Student: How does a binder grip a site where small alanines and a leucine offer a greasy patch, edged by charged glutamates and loop backbone? The target is a SnoaL-like domain-containing protein from Alphaproteobacteria.

Target sequence: MSSSEEVVRTWFRRVWEEEDVSAIDEMLQHDTNASGFGSQTLVGPEQFKQMHAALCALISNTKVTFDKFMQQDDWISLLCTINANSTETGKAVSITGSAWIRTGDGKILEGYDHFDFMGLWAQLELLPQDCFEQGLSGQKIK

Starting minibinder: MTKEERAEELIEEFFRKKGKKHIETVEKYPAYLKILVSRFKRLTGVSSEELEEIIKRVAARLRKE

Structure prediction before any mutation:
């Protein structure tokens, strides 16, 4: 297993499955940029911890399955499935996503994530079950 | 039961569901406290100032268990 692959697998396990906030301080640099969590790029551990805390309040018992995992040089490209439970209700939720992650010296240097948050919001009942179909119709989602 | 008493029960239930790591996290990270204050304000209508106090008090109590 390459050092980049080990870093990325450790990142998902510690940060998302174990909800270990200290891993964010250990594995990000002060200027690590992360996109895909809303409209703004998160820069550095403190901004990432705010988003991380919000997601970990909403879901629990998270398990990450890597469906594809590729590397070229210091870049990892992956597809994954995230299974979890609603913290509030215990209802099972499942989404997929992808990420492009550059590593160096045992750290995450930048990340570009594309997860199905709209599907997550629907499964958490924060959006209507048919929110995707409403959007396809060009209507405001209600 | 008052909305403050209801908030305290909900906050305790939340920490018991999430476990000790979240108790530690709320004590160490102001951003996490802010997120929880916002969550429980939406659920209960209790003021942010009171919720901050309640969250800290419950976290401290549960940490001693």
């Amino acid at each position: 297993m390459s050092s980049s692959e080990e870093v990325v697998r450790t990142w998902f396990r510690r940060v998302w499955e174990e909800e270990d906030v200290s891993a964010i301080d250990e594995m990000l640099q002060h200027d690590t940029n992360a996109s895909g969590f809303g409209s703004q790029t998160l820069v550095g551990p403190e901004q990432f911890k705010q988003m991380h805390a919000a997601l970990c309040a909403l879901i629990s018992n998270t398990k990450v399955t890597f469906d594809k995992f590729m590397q070229q040089d210091d870049w990892i490209s992956l597809l994954c499935t995230i299974n979890a439970n609603s913290t509030e209700t215990g209802k099972a939720v499942s989404i997929t996503g992808s990420a492009w992650i550059r590593t160096g010296d045992g750290k995450i240097l930048e990340g570009y994530d594309h997860f199905d948050f709209m599907g997550l919001w629907a499964q958490l009942e924060l959006l209507p079950q048919d929110c995707f179909e409403q959007g396809l119709s060009g209507q405001k989602i209600k | 039961m008052t909305k403050e008493e209801r908030a305290e029960e909900l906050i305790e239930e939340f920490f018991r569901k999430k476990g000790k790591k979240h108790i530690e996290t709320v004590e160490k990270y102001p951003a996490y406290l802010k997120i929880l204050v916002s969550r429980f304000k939406r659920l209960t209508g209790v003021s942010s100032e009171e919720l901050e106090e309640i969250i800290k008090r419950v976290a401290a109590r549960l940490r001693k268990e």

Tutor: It must cover nonpolar surface while leaving polar groups with partners or water. All structures and effects here are computed by a prediction model, not measured.

Student: The first trial changes the binder by F14Y/K17Y/K18S. F14 rests on target A57 and T87, and K17 hydrogen-bonds to target E88's backbone. K18 salt-bridges target E19, touches T87, and hydrogen-bonds to S60 and the backbone of C56 and I59.

Tutor: This scores below the start, our initial reference, and cannot be placed reliably. Serine lacks lysine's reach and charge, a plausible cost, though any of these changes could be responsible.

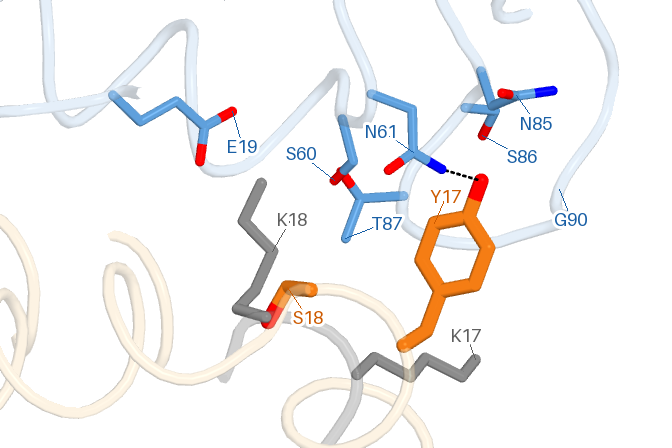
K17Y and K18S near target E19, S60, N61 and T87, with old side chains gray, new ones orange and target residues blue. Each close-up shows one of several predicted models, with close polar atoms joined by dashes; only those that persist from model to model count as bonds in the text.

Student: What about K18R/Y29W? Besides K18's network, this involves Y29, a loop residue against target V21 and K49.

Tutor: It is a poorer predicted binder, with an uncertain pose. Arginine keeps the charge, but its broad tip may not fit where lysine's does. The tryptophan's share is unknown.

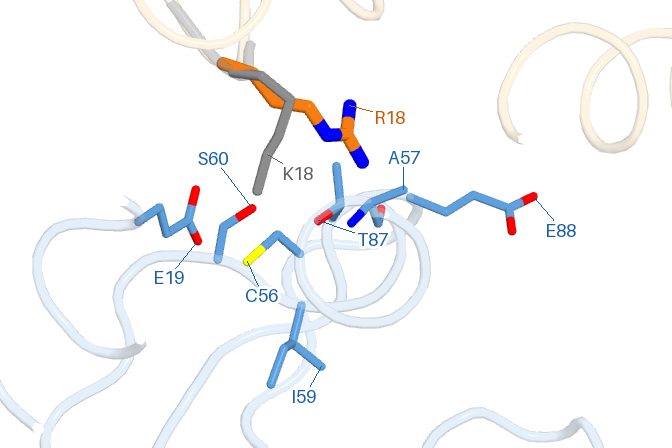
K18R near target E19, C56, I59 and S60, with the variant overlaid on the earlier pose.

Student: And F14I/Y29Q, replacing the rings beside target A57 and V21?

Tutor: The pair is predicted to be damaging, and no dependable arrangement emerges. Losing either flat surface could weaken the packing.

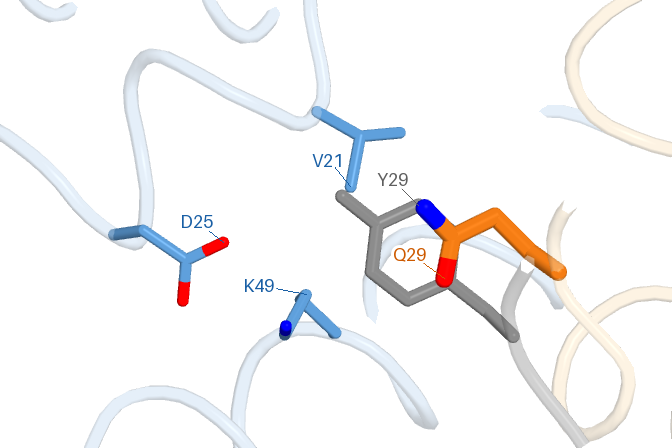
Y29Q beside target V21, D25 and K49.

Student: Next is K21N/I35L/L43M. K21 touches target E19, I35 meets target A54, and L43 has no steady partner.

Tutor: This is superior by the score and becomes the reference. N21 meets target V21, L35 stays on A54, and M43 reaches E88. Methionine's flexible length may help, but the credit belongs to the group.

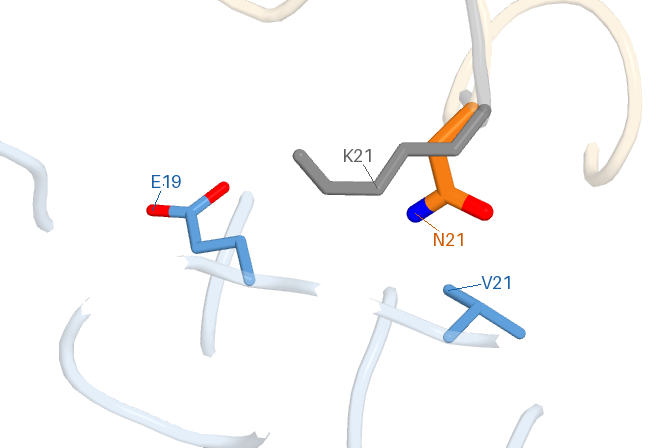
K21N near target E19 and V21, with the old binder overlaid on the new pose.

Student: R39L alters a helix 3 arginine that hydrogen-bonds to target A57's backbone. What follows?

Tutor: It scores far above the reference and is carried forward. L39 and R42 now lie against target E88, while K17 and K18 lose target T87 and H22 loses target A57. A compact nonpolar side chain probably settles here more easily than a long charged one.

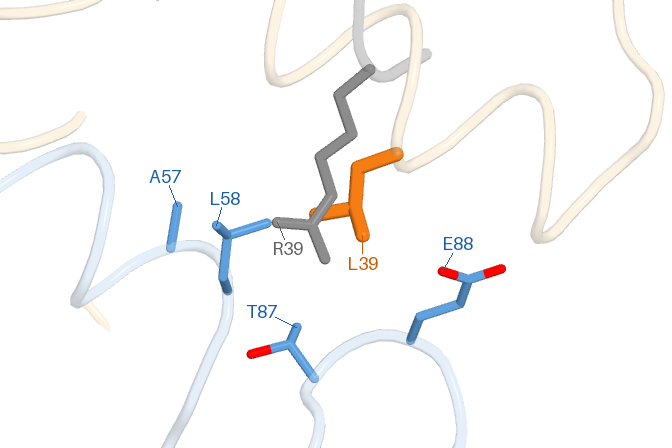
R39L among target A57, L58, T87 and E88.

Student: Then L35I/L39R/M43L restores starting residues where L35 touches target A54, and L39 and M43 touch target E88.

Tutor: That is a much poorer predicted binder. I35 keeps target A54, but R39 and L43 only graze the target, and R42 loses E88. Regained contacts from K17, K18 and N21 apparently do not compensate. Arginine's return is a likely contributor, given the previous trial.

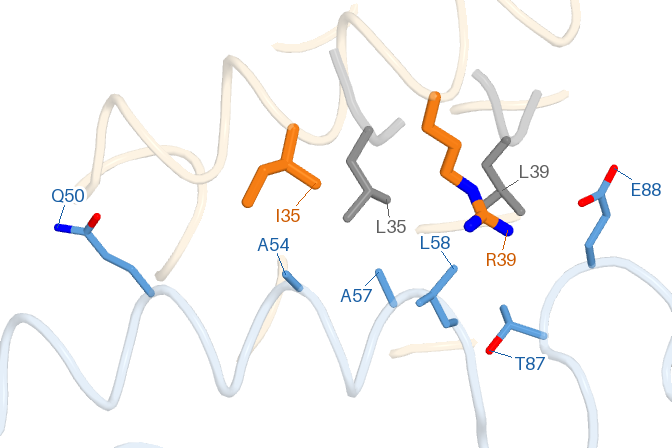
L39R and L35I near target A54, A57, L58 and E88.

Student: How about E9L, at a helix 1 position with no steady target contact?

Tutor: It is predicted to be tolerated, leaving the reference in place. Leucine finds no partner either.

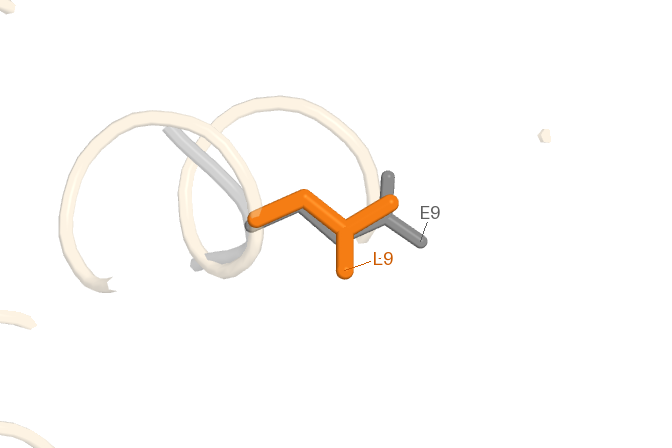
E9L, with no target residue close enough to draw.

Student: Consider K17N/Y29F/Y32W. K17 now brushes target S60 and N61, Y29 touches target Q50, and Y32 covers target A53, A54 and A57.

Tutor: This is far inferior by the score, with no trustworthy pose. Tryptophan might be too bulky over those alanines, though the other changes could matter too.

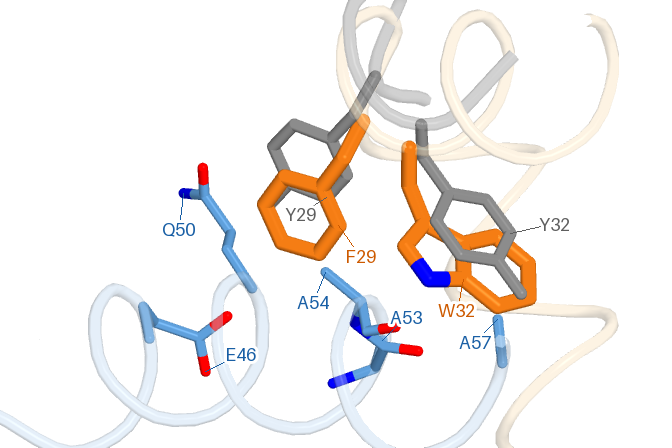
Y32W and Y29F near target Q50, A53, A54 and A57.

Student: What of F14I/Y29L/M43H? The old residues contact target A57 and T87, Q50, and E88, respectively.

Tutor: The combination is predicted to be strongly damaging, and its placement is unresolved. Both trials containing F14I also remove the ring at 29, so their effects stay entangled.

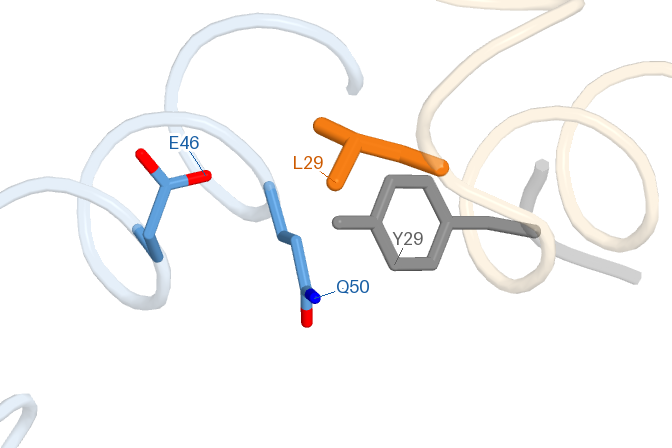
Y29L beside target E46 and Q50.

Student: Now K28N/Y29W. K28 has no steady partner, and Y29 leans on target Q50.

Tutor: It scores level with the reference and is not kept. W29 still meets target Q50, and N28 stays unengaged, so the loop seems to have room for a larger ring.

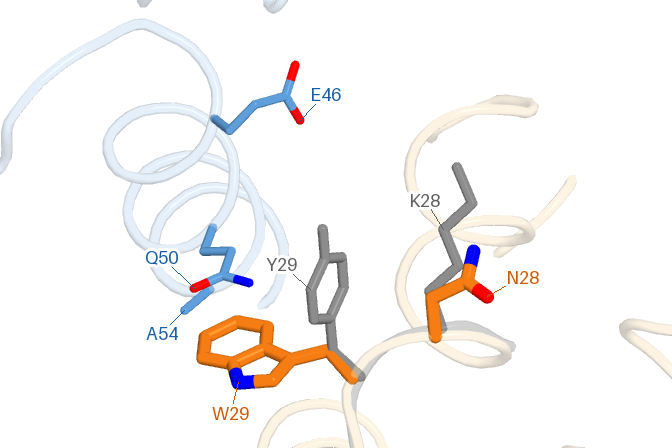
Y29W and K28N near target E46, Q50 and A54.

Student: And F14L/Y32W/M43I? F14 sits on target A57 and T87, Y32 on the target's alanines, and M43 on target E88.

Tutor: This scores far below the reference and yields no credible pose. All three remain largely nonpolar, which suggests that shape matters. Y32W is again a suspect, but never appears alone.

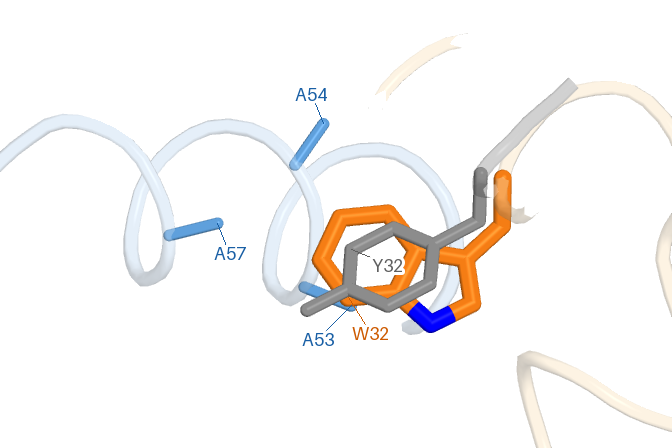
Y32W over target A53, A54 and A57.

Student: K18L/T25I changes the lysine bonded to target E19, S60 and nearby backbone, plus a threonine skimming target A53.

Tutor: It is a much poorer predicted binder, of uncertain placement. Leucine can supply neither the salt bridge nor the hydrogen bonds, and isoleucine might add crowding.

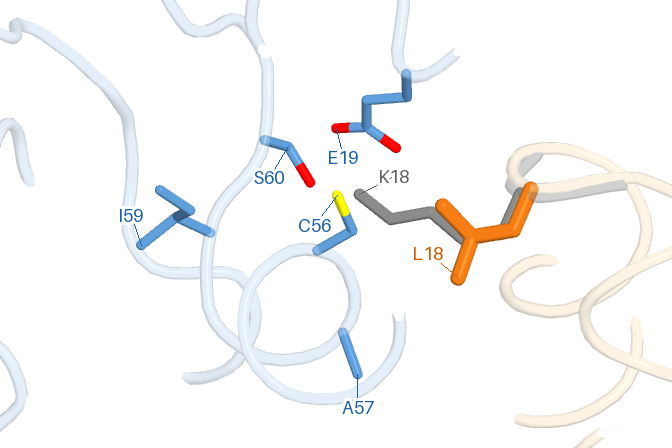
K18L near target E19, C56, I59 and S60, with the variant overlaid on the earlier pose.

Student: What does E13K do, reversing a helix 1 charge that has no steady target partner?

Tutor: The score is essentially unchanged, and the reference stands. Lysine also makes no lasting contact, probably explaining the indifference.

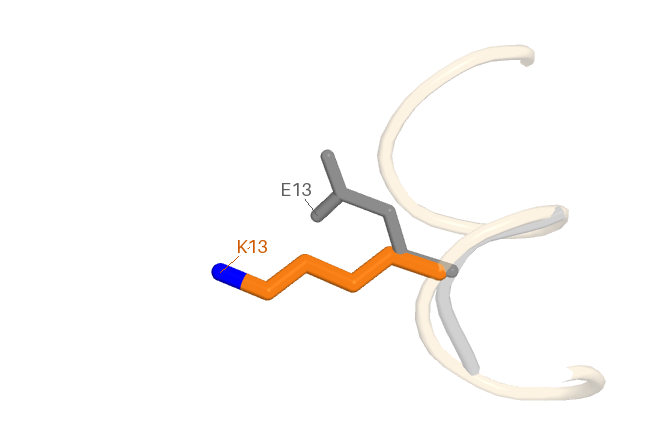
E13K, with no target residue near enough to show.

Student: And L35F, where leucine rests on target A54?

Tutor: It is predicted to be severely damaging. F35 spreads over target A54, A57 and L58, and H22 gains A57, but Y32 loses A57 and L39 loses E88. The ring probably displaces its neighbours, so touching more residues need not mean fitting better.

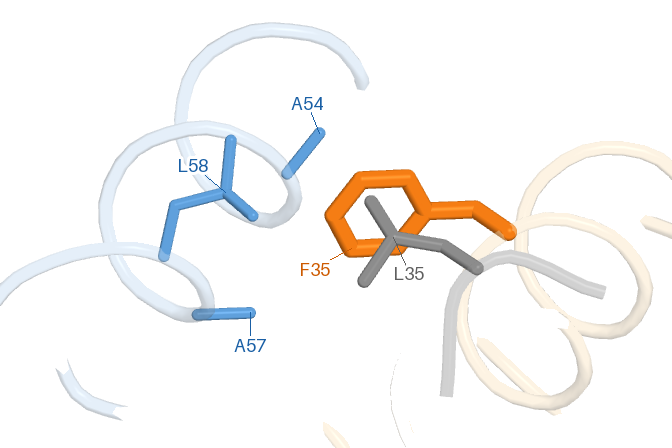
L35F against target A54, A57 and L58.

Student: Take T25A/Y29W. T25 in helix 2 just grazes target A53, while Y29 contacts target Q50.

Tutor: This is predicted to be advantageous and becomes the reference. A25 has no steady contact, W29 spans target K49 and Q50, H22 gains target A57, and L35 adds target L58. Since Y29W was neutral alongside K28N, the smaller alanine may let the surfaces settle together, though it is never tested alone.

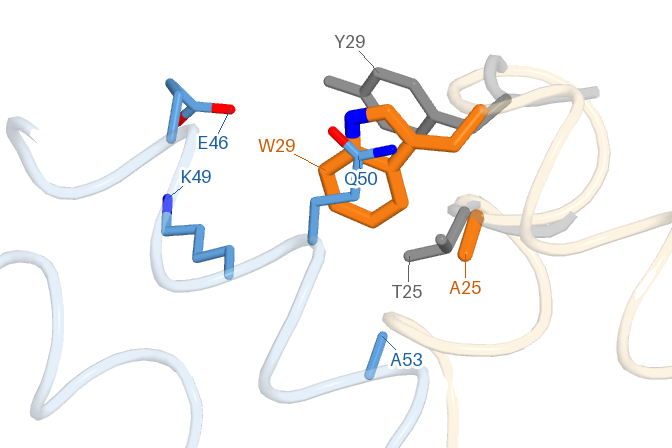
Y29W and T25A near target E46, K49, Q50 and A53.

Student: How does K28I/L36F/R42F fare? K28 now salt-bridges target E46, L36 brushes target A57, and R42 lies along target E88 in a salt bridge.

Tutor: It is far inferior by the score, with no reliable pose. Depriving both glutamates of their positive partners is a plausible cause, as is extra bulk at 36.

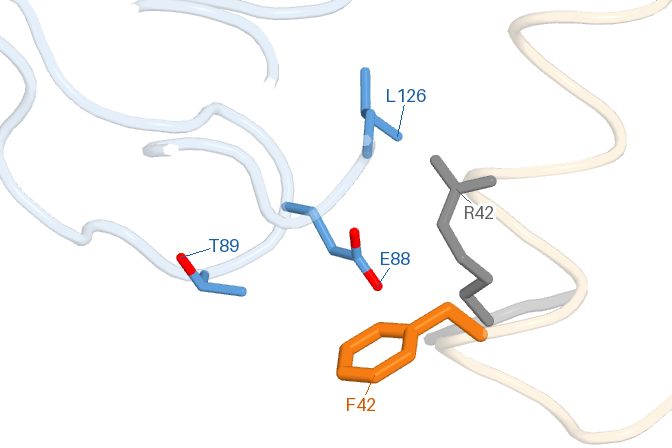
R42F near target E88, T89 and L126.

Student: What about L39I, for the leucine against target E88?

Tutor: It is predicted to be tolerated, and leucine stays. Isoleucine contacts target L58 instead, suggesting that either compact nonpolar shape serves.

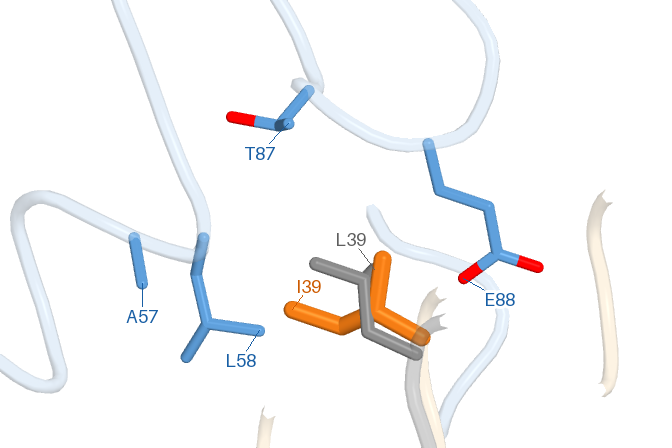
L39I among target A57, L58, T87 and E88.

Student: And K18T/R42K? K18 holds its polar network around target E19, and R42 pairs with target E88.

Tutor: This scores far below the reference and cannot be positioned with confidence. Threonine is probably too short to replace lysine's bonds, and lysine at 42, though still positive, may fit less well than arginine.

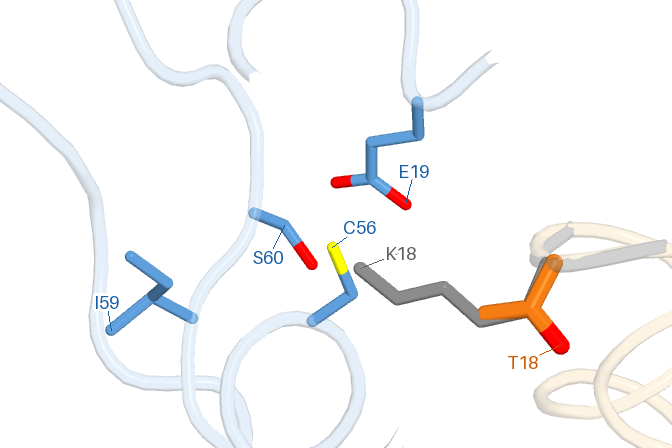
K18T near target E19, C56, I59 and S60, with the variant overlaid on the earlier pose.

Student: Which design is best overall?

Tutor: The one carrying K21N/T25A/Y29W/I35L/R39L/L43M, a far better predicted binder than the start, with a confidently modelled interface.

Final sequence: MTKEERAEELIEEFFRKKGKNHIEAVEKWPAYLKLLVSLFKRMTGVSSEELEEIIKRVAARLRKE

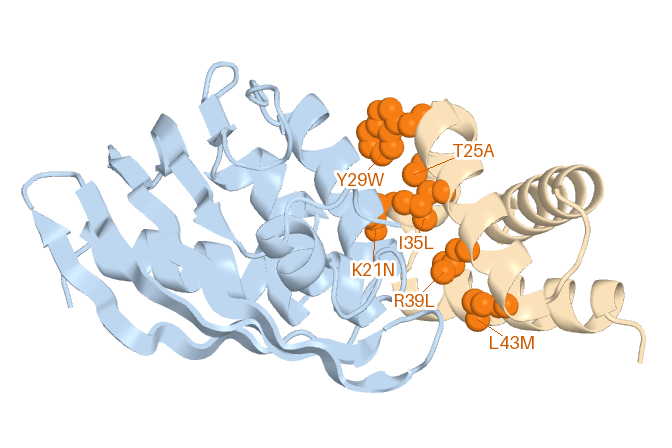
The final complex, with the target pale blue, the binder pale orange and side chains that differ from the start as orange spheres.

Student: So what does this target want?

Tutor: The predictions favor a closely fitted nonpolar centre. Binder F14, H22, Y32 and L35 together cover target A53, A54, A57 and L58. Position 39 prefers leucine or isoleucine to arginine, the clearest single gain. A large ring at 29, paired with alanine at 25, suits the edge at target K49 and Q50, while N21 meets target V21 and M43 meets target E88.

Around that centre, they favor positive partners for the target's glutamates: K18 for E19 and the neighbouring backbone, R42 for E88, and perhaps K28 for E46. Avoid phenylalanine at 35 and arginine at 39. Be wary of replacing K18, F14, Y32 or R42, although that evidence comes only from combined changes. Positions 9 and 13 seem to offer little.